Mutating a minibinder against a DinB-like domain-containing protein

Target, DinB-like domain-containing protein: MDMQINNTIGQEFLKISIERFHKLKDLAERAISQVKDDKKLYWLPDGESNSIAIIARHIAGNQRSRWTDFLTADGEKSNRNRPLEFEREFKPSRNELLNIWNIGWQTMFNTLNSLTPKDLLKEVRIRKEPHSVLEAILRQLTHYSEHVGQIMFLAKHIEWENWEHLSMPRDKVSFDYKGETHF

Starting binder: MSDDDDSDGEEEIREALAEIQELVVEFFYEYAEPNPSPDPEAQLEEFRERAREFASELRDYIREEFDDS

Here is the predicted structure of the unmutated complex.
Amino acid sequence: MDMQINNTIGQEFLKISIERFHKLKDLAERAISQVKDDKKLYWLPDGESNSIAIIARHIAGNQRSRWTDFLTADGEKSNRNRPLEFEREFKPSRNELLNIWNIGWQTMFNTLNSLTPKDLLKEVRIRKEPHSVLEAILRQLTHYSEHVGQIMFLAKHIEWENWEHLSMPRDKVSFDYKGETHF
Amino acid sequence: MSDDDDSDGEEEIREALAEIQELVVEFFYEYAEPNPSPDPEAQLEEFRERAREFASELRDYIREEFDDS
């Protein structure tokens, strides 16, 4: 006989958000793993576009800034060097890149795992703009999803001939199974 | 009514978060395909607005939960 634990809506939001962030991290890593030539991780598509490595460094830098002292300090830390995140002469080894990447994600997960449902109602600031904790979590889910999509596109472009698709084909995905999209 | 509210709430959260994440990822991952939106920047802001609206609704829900207890 299994014991059921009744979770509050806040507990479910935290649990599911953490699951979605894990899925997002996994998608990016699976894309990066398909890039066989480590030097292509820092390949620049043109004079304006970022490499995979730059985008991954930006995600990690953002994560360290937002999620360190999350409830007590502004999400844009004064010691963050955001311009450095986008410098085009970034040519890491795969191991160096994954180390930077993992530190950023671990910083975020440590914070998310420490939150309670009551914390979701608190206010934090990002560049002095107020956000509920709920709003801040969804802001960052959206933001990292943008960049992971970019990483997946770049990896597919680089490895087009041998690419193994990472999400269901569009013709197999349904967003309107019983009605309109939620939200 | 509170009979299955926990189960319904979990599904609502799961569907909303999956939808937000998957729409945004697919927008960038499959961008090379024809996009019915002629303004990609406006489309991205629409996704962000949907996430903010969901956060606001969920915050109200959670606040009421605490006030009722």
């Amino acid at each position: 006989m299994d014991m059921q634990i009744n979770n509050t809506i806040g507990q479910e939001f935290l649990k599911i958000s953490i699951e979605r962030f894990h899925k997002l991290k996994d998608l990016a890593e699976r894309a990066i793993s398909q890039v066989k030539d480590d030097k292509k991780l820092y390949w620049l598509p043109d004079g304006e576009s970022n490499s995979i490595a730059i985008i991954a460094r930006h995600i990690a830098g953002n994560q360290r800034s937002r999620w360190t002292d999350f409830l007590t300090a502004d999400g844009e830390k004064s010691n963050r060097n955001r311009p450095l995140e986008f410098e085009r002469e970034f040519k890491p080894s795969r191991n160096e890149l994954l180390n930077i990447w993992n530190i950023g994600w671990q910083t975020m997960f440590n914070t998310l795992n420490s939150l309670t449902p009551k914390d979701l109602l608190k206010e934090v600031r990002i560049r002095k703009e107020p956000h509920s904790v709920l709003e801040a979590i969804l802001r960052q889910l959206t933001h990292y999803s943008e960049h992971v999509g970019q990483i997946m596109f770049l990896a597919k472009h680089i490895e087009w001939e041998n690419w193994e698709h990472l999400s269901m084909p569009r013709d197999k995905v349904s967003f309107d199974y019983k009605g309109e999209t939620h939200f | 009514m509170s009979d299955d509210d926990d189960s319904d709430g979990e599904e609502e959260i799961r569907e909303a978060l999956a939808e937000i994440q998957e729409l945004v990822v697919e927008f960038f991952y499959e961008y090379a395909e024809p996009n019915p939106s002629p303004d990609p920047e406006a489309q991205l802001e629409e996704f962000r607005e949907r996430a903010r609206e969901f956060a606001s609704e969920l915050r109200d829900y959670i606040r009421e939960e605490f006030d009722d207890s």

All structures and binding effects described here were computed; none were measured.

1. The first variant put threonine in place of binder Tyr29 and phenylalanine in place of Ala51. It ranked far worse than the starting sequence. Tyr29 had rested against target Met152, Lys156, Trp163 and His165, hydrogen-bonding to the last three and the Leu166 backbone. The short threonine kept only Met152, a loss that Phe51's contact with target Thr142 apparently could not offset.

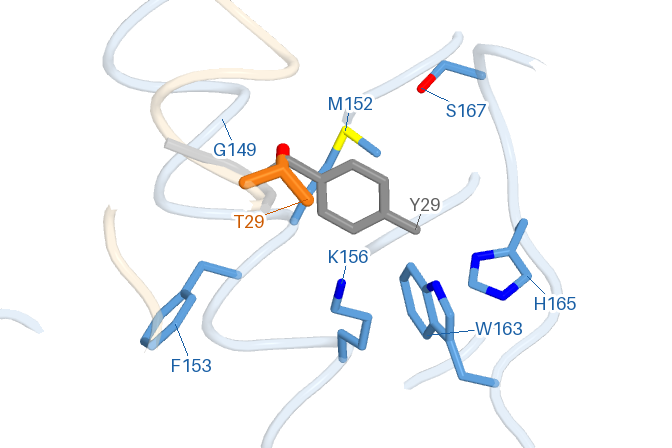
Threonine in place of binder Tyr29 near target Met152, Lys156 and Trp163, with the old side chain gray, the new one orange and target residues blue. Each close-up shows one of several predicted models, with close polar atoms joined by dashes; a bond that most other predictions lack is treated as absent in the text.

2. With tryptophan in place of Tyr29 and glutamine in place of Arg50, the binder ranked lower. Tryptophan still touched target Met152, Lys156 and Trp163 but made none of tyrosine's hydrogen bonds, suggesting that aromatic bulk alone was insufficient. Position 50 also lost a hydrogen bond to target Thr181 and traded Phe183 for Tyr177.

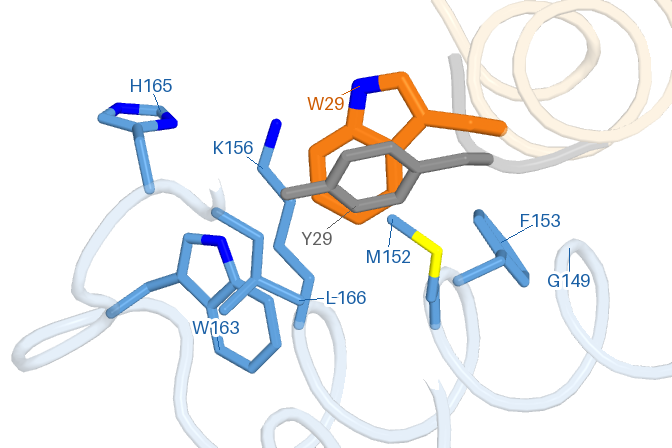
Tryptophan in place of binder Tyr29, with target Met152, Lys156, Trp163 and His165.

3. Tryptophan in place of binder Ala32 and phenylalanine in place of Glu53 had a large negative predicted effect. The variant could not be placed reliably on the target. Neither original residue had held a steady contact, so the contacts left this unexplained.

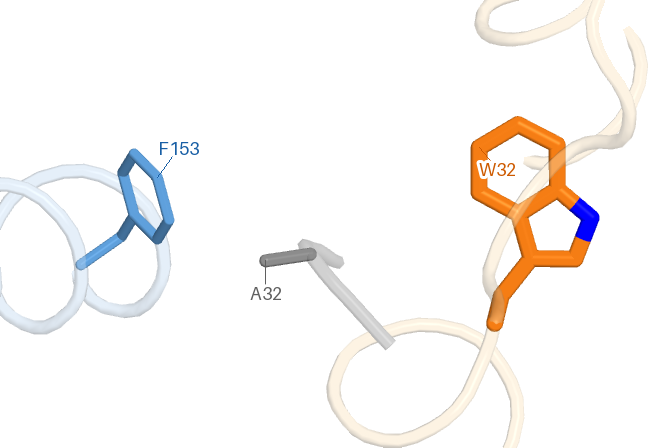
Tryptophan in place of binder Ala32, overlaid on the parent pose near target Phe153.

4. Methionine went in place of binder Ile13 and glutamine in place of Glu30. Predicted affinity was much lower. Isoleucine had touched target Ile9, Glu12, Phe13 and Ile16, whereas methionine met only the last two. Position 30 exchanged a salt bridge with target Lys156 for a hydrogen bond to His165. Either mutation could have been responsible.

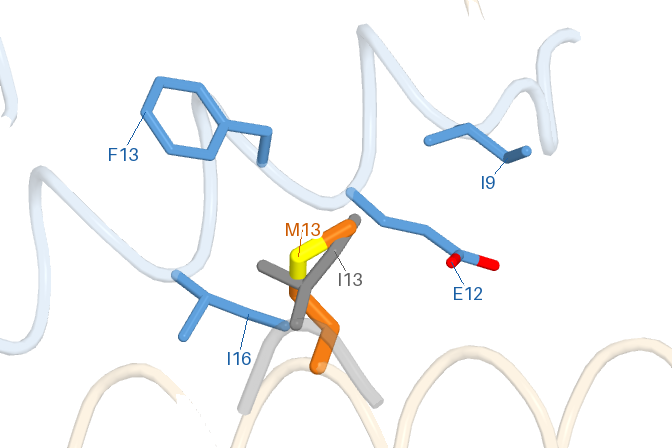
Methionine in place of binder Ile13, with target Ile9, Glu12, Phe13 and Ile16.

5. A variant with glutamine in place of binder Glu12 and tryptophan in place of Ala18 ranked better and became the parent sequence. Alanine had only grazed target Arg20. The broad indole lay against Arg20, Met168 and Arg170 and hydrogen-bonded to the Met168 backbone. Binder Arg14 and Glu15 gained salt bridges to target Asp171 and Arg170, although Glu22 lost its bridge to Arg20. Gln12 made no steady contact, so tryptophan was the likelier contributor, though it was not tested alone.

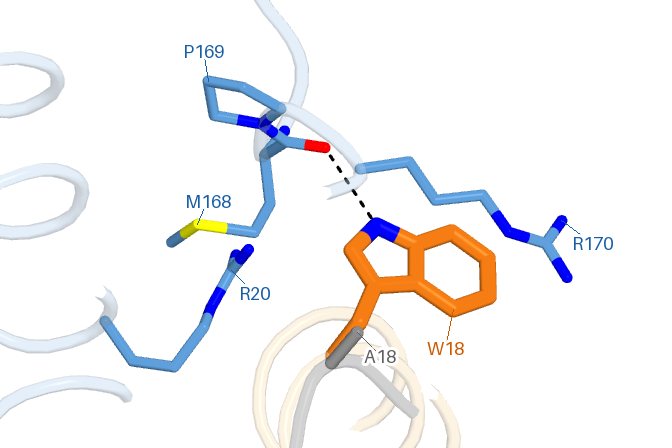
Tryptophan in place of binder Ala18, with target Arg20, Met168 and Arg170.

6. Arginine in place of binder Glu10 and leucine in place of Glu15 left the ranking about level, and the parent sequence was kept. Arginine removed a like-charge pairing with target Glu12, while leucine gave up the salt bridge to target Arg170. A gain and a loss may have cancelled.

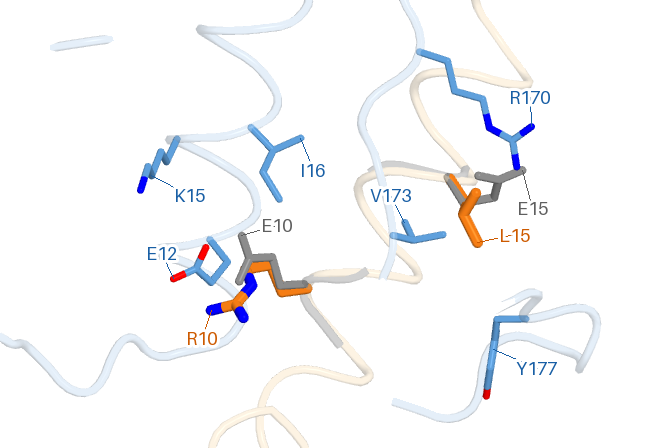
Arginine in place of binder Glu10 and leucine in place of Glu15, with target Glu12 and Arg170.

7. The binder next received tryptophan in place of Ile13 and leucine in place of Ala55. It ranked far lower, with no dependable binding geometry. Ile13 had sat against target Glu12, Phe13 and Ile16, and Ala55 against Glu135 and Leu138. Larger side chains may have crowded either site.

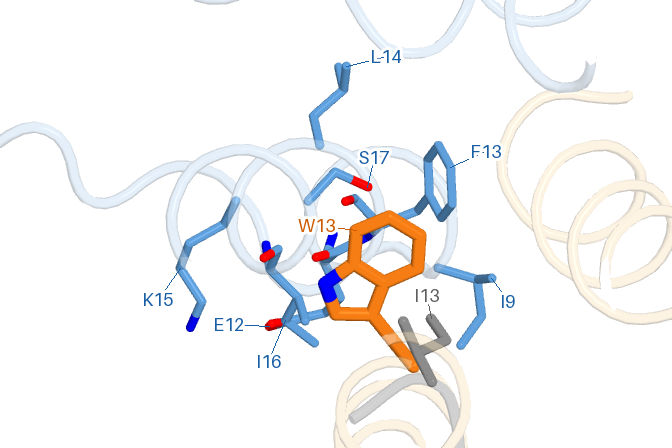
Tryptophan in place of binder Ile13, overlaid on the parent pose near target Glu12, Phe13 and Ile16.

8. For phenylalanine in place of binder Asp8 and serine in place of Leu58, the predicted effect was strongly negative, and the binder's position became uncertain. Asp8 had no steady partner, but Leu58, on the second helix, had covered target Ile9, Phe13 and Leu134. Small, polar serine was probably a poor match for that hydrophobic patch.

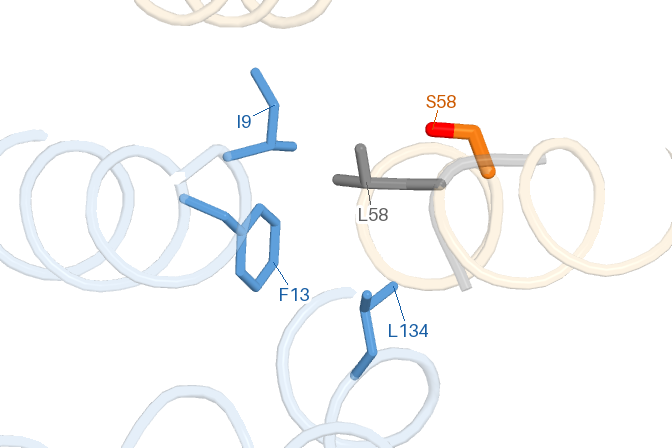
Serine in place of binder Leu58, overlaid on the parent pose near target Ile9, Phe13 and Leu134.

9. This variant combined leucine in place of binder Ile13, tyrosine in place of Phe28 and valine in place of Leu58. It ranked much worse and yielded no trustworthy complex. The mutations were chemically mild, but two reshaped side chains touching target Phe13, and the third added a hydroxyl to a ring lying against target Glu146, Gly149 and Gln150. Their effects could not be separated.

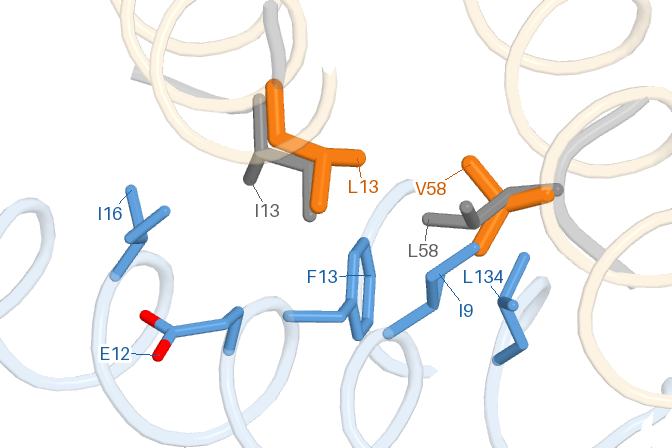
Leucine in place of binder Ile13 and valine in place of Leu58, with target Phe13, Ile16 and Leu134.

10. Predicted affinity was far lower with glutamate in place of binder Ile13 and glycine in place of Ala55. No reliable arrangement emerged. Glutamate would have brought a charge to target Phe13 and Ile16, beside the similarly charged Glu12. Glycine removed the methyl group that had met target Glu135 and Leu138, and may have loosened the helix.

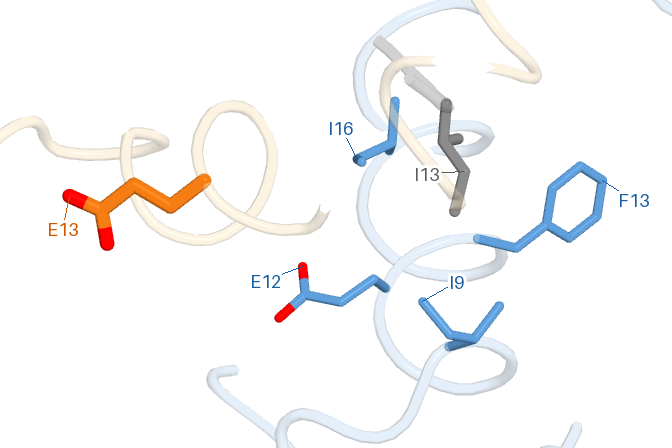
Glutamate in place of binder Ile13, overlaid on the parent pose near target Glu12, Phe13 and Ile16.

11. Isoleucine in place of binder Met1, leucine in place of Ile13 and glutamine in place of Trp18 ranked far worse. Position 1 stayed clear of the target, and leucine kept isoleucine's partners while adding target Ile9. Glutamine retained target Arg20 and Arg170 but lost both the packing and the hydrogen bond at Met168. Binder Glu15 also lost its salt bridge. This pointed toward position 18 without clearing Leu13.

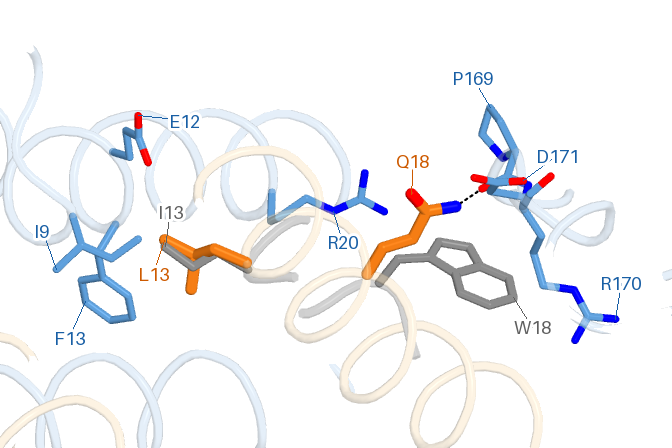
Leucine in place of binder Ile13 and glutamine in place of Trp18, with target Phe13, Arg20 and Arg170.

12. The mutations were glutamate in place of binder Trp18, glutamine in place of Arg48 and leucine in place of Ala55. The variant ranked much lower, and its placement was unresolved. It lacked the indole that had met target Met168 and the charge that had paired with target Glu146, and it again enlarged position 55. Any of these might have mattered.

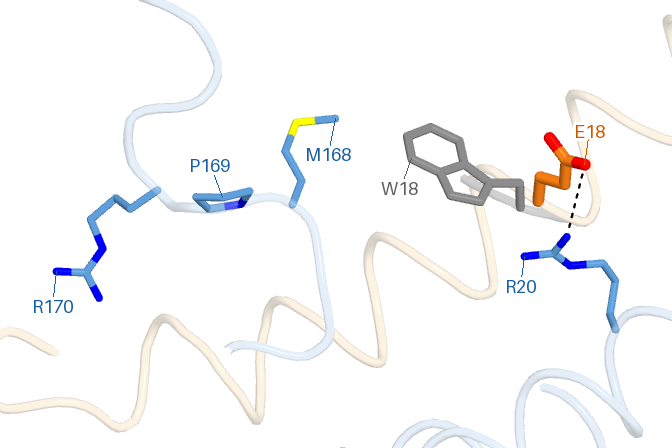
Glutamate in place of binder Trp18, with target Arg20, Met168 and Arg170.

13. With isoleucine in place of binder Glu10 and tyrosine in place of Pro34, predicted affinity was higher, and both entered the parent sequence. Isoleucine kept the contact with target Glu12 without a neighboring negative charge, plausibly relieving repulsion. Tyr34, in the loop, had no steady partner in this model, though an effect on loop shape was possible. The improvement came despite binder Arg14 losing its salt bridge to target Asp171.

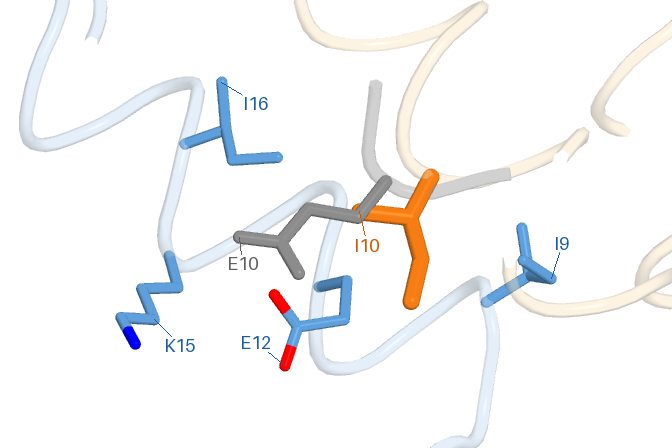
Isoleucine in place of binder Glu10, with target Glu12, Lys15 and Ile16.

14. Leucine in place of binder Val25, histidine in place of Tyr29 and valine in place of Phe66 had a large negative predicted effect. Position 25 traded target Ser145 for Val148. Histidine touched target Met152 and Phe153 but, like threonine and tryptophan, reproduced none of tyrosine's hydrogen bonds. Val66 kept target Lys118 and lost Pro117 and Leu121, so aromatic contacts had thinned at two separate sites.

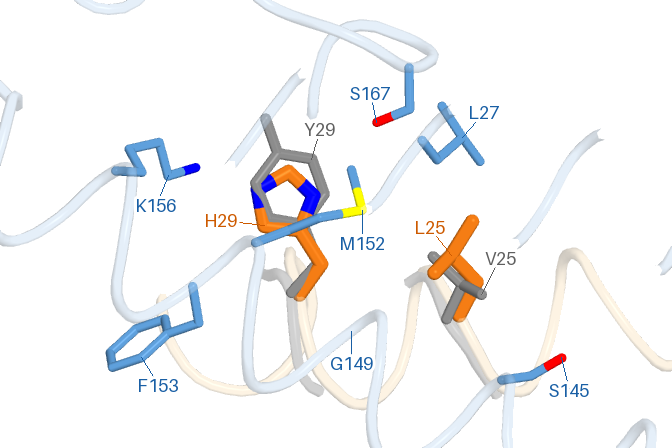
Histidine in place of binder Tyr29 and leucine in place of Val25, with target Ser145, Met152, Phe153 and Lys156.

15. The binder took leucine in place of Asp6, glycine in place of Ala32 and tyrosine in place of Phe66. It ranked higher and became the parent sequence. Leucine settled against target Ile9, a hydrophobic partner that aspartate had only brushed. Tyrosine preserved the ring contacts with target Pro117, Lys118 and Leu121 and added a hydrogen bond to the Lys118 backbone. Gly32 lightly touched target Phe153. Binder Arg14 regained its salt bridge to target Asp171, while Glu30 lost its bridge to Lys156. No mutation could be credited individually.

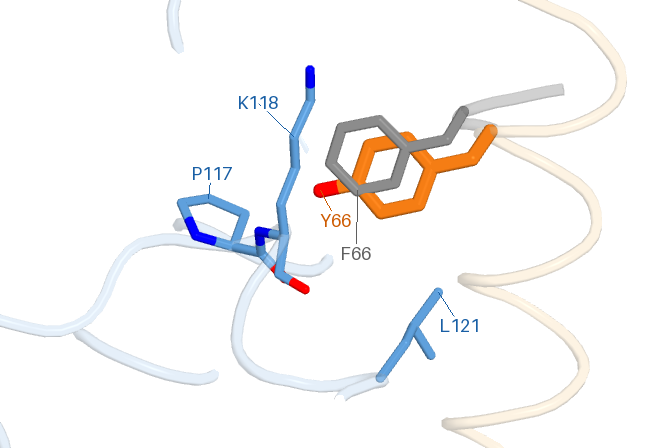
Tyrosine in place of binder Phe66, with target Pro117, Lys118 and Leu121.

16. Asparagine in place of binder Glu11 and tyrosine in place of Glu30 ranked far lower. Both glutamates had made only marginal contacts. Asn11 found no steady partner, and Tyr30 merely skimmed target Lys156, His165, Met168 and Pro169. Removing two negative charges near target Lys172 and Lys156 may have hurt, but the contacts did not readily explain so large a drop.

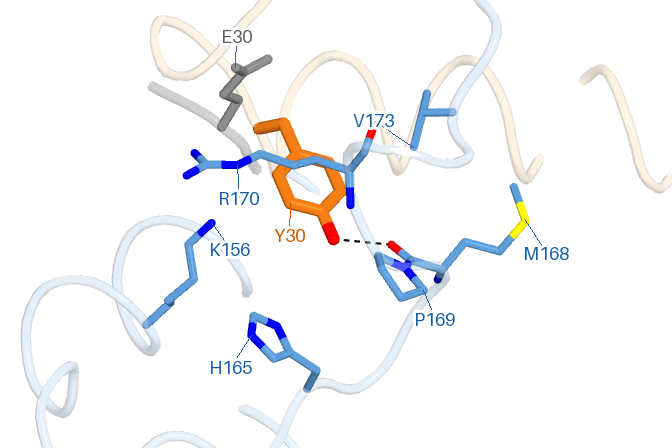
Tyrosine in place of binder Glu30, with target Lys156, His165, Met168 and Pro169.

Variant 15 was the best overall and ranked far better than the start, with a confidently predicted interface. It carried Leu6, Ile10, Gln12, Trp18, Gly32, Tyr34 and Tyr66. In this complex, binder Tyr34 hydrogen-bonded to target Asp46 and lay against Phe153.

Final binder: MSDDDLSDGIEQIREALWEIQELVVEFFYEYGEYNPSPDPEAQLEEFRERAREFASELRDYIREEYDDS

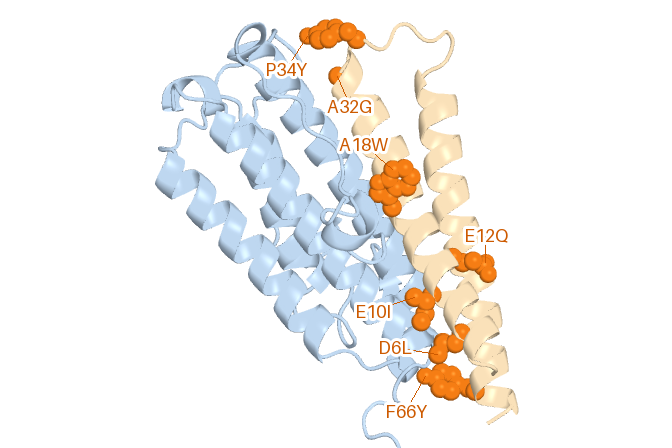
The final complex, with the target pale blue, the binder pale orange and side chains that differ from the start as orange spheres.

The predictions favored a hydrophobic surface over target Ile9, Phe13, Ile16 and Leu134, supplied by binder Leu6, Ile13, Leu17 and Leu58. They also favored three aromatics that both packed and hydrogen-bonded: Trp18 at target Met168, Tyr29 at target Trp163 and His165, and Tyr66 at target Lys118. Binder Phe28 lay over target Gly149, and Arg14, Glu15 and Arg48 supplied opposite charges to target Asp171, Arg170 and Glu146.

Position 10 appeared to suit an uncharged side chain beside target Glu12, and position 55 a small alanine. The predictions argued against shrinking the aromatics, putting polar groups on the hydrophobic patch, or replacing binder Ile13, Tyr29, Glu30, Ala55 or Leu58. Every variant combined mutations, so these preferences remained inferences.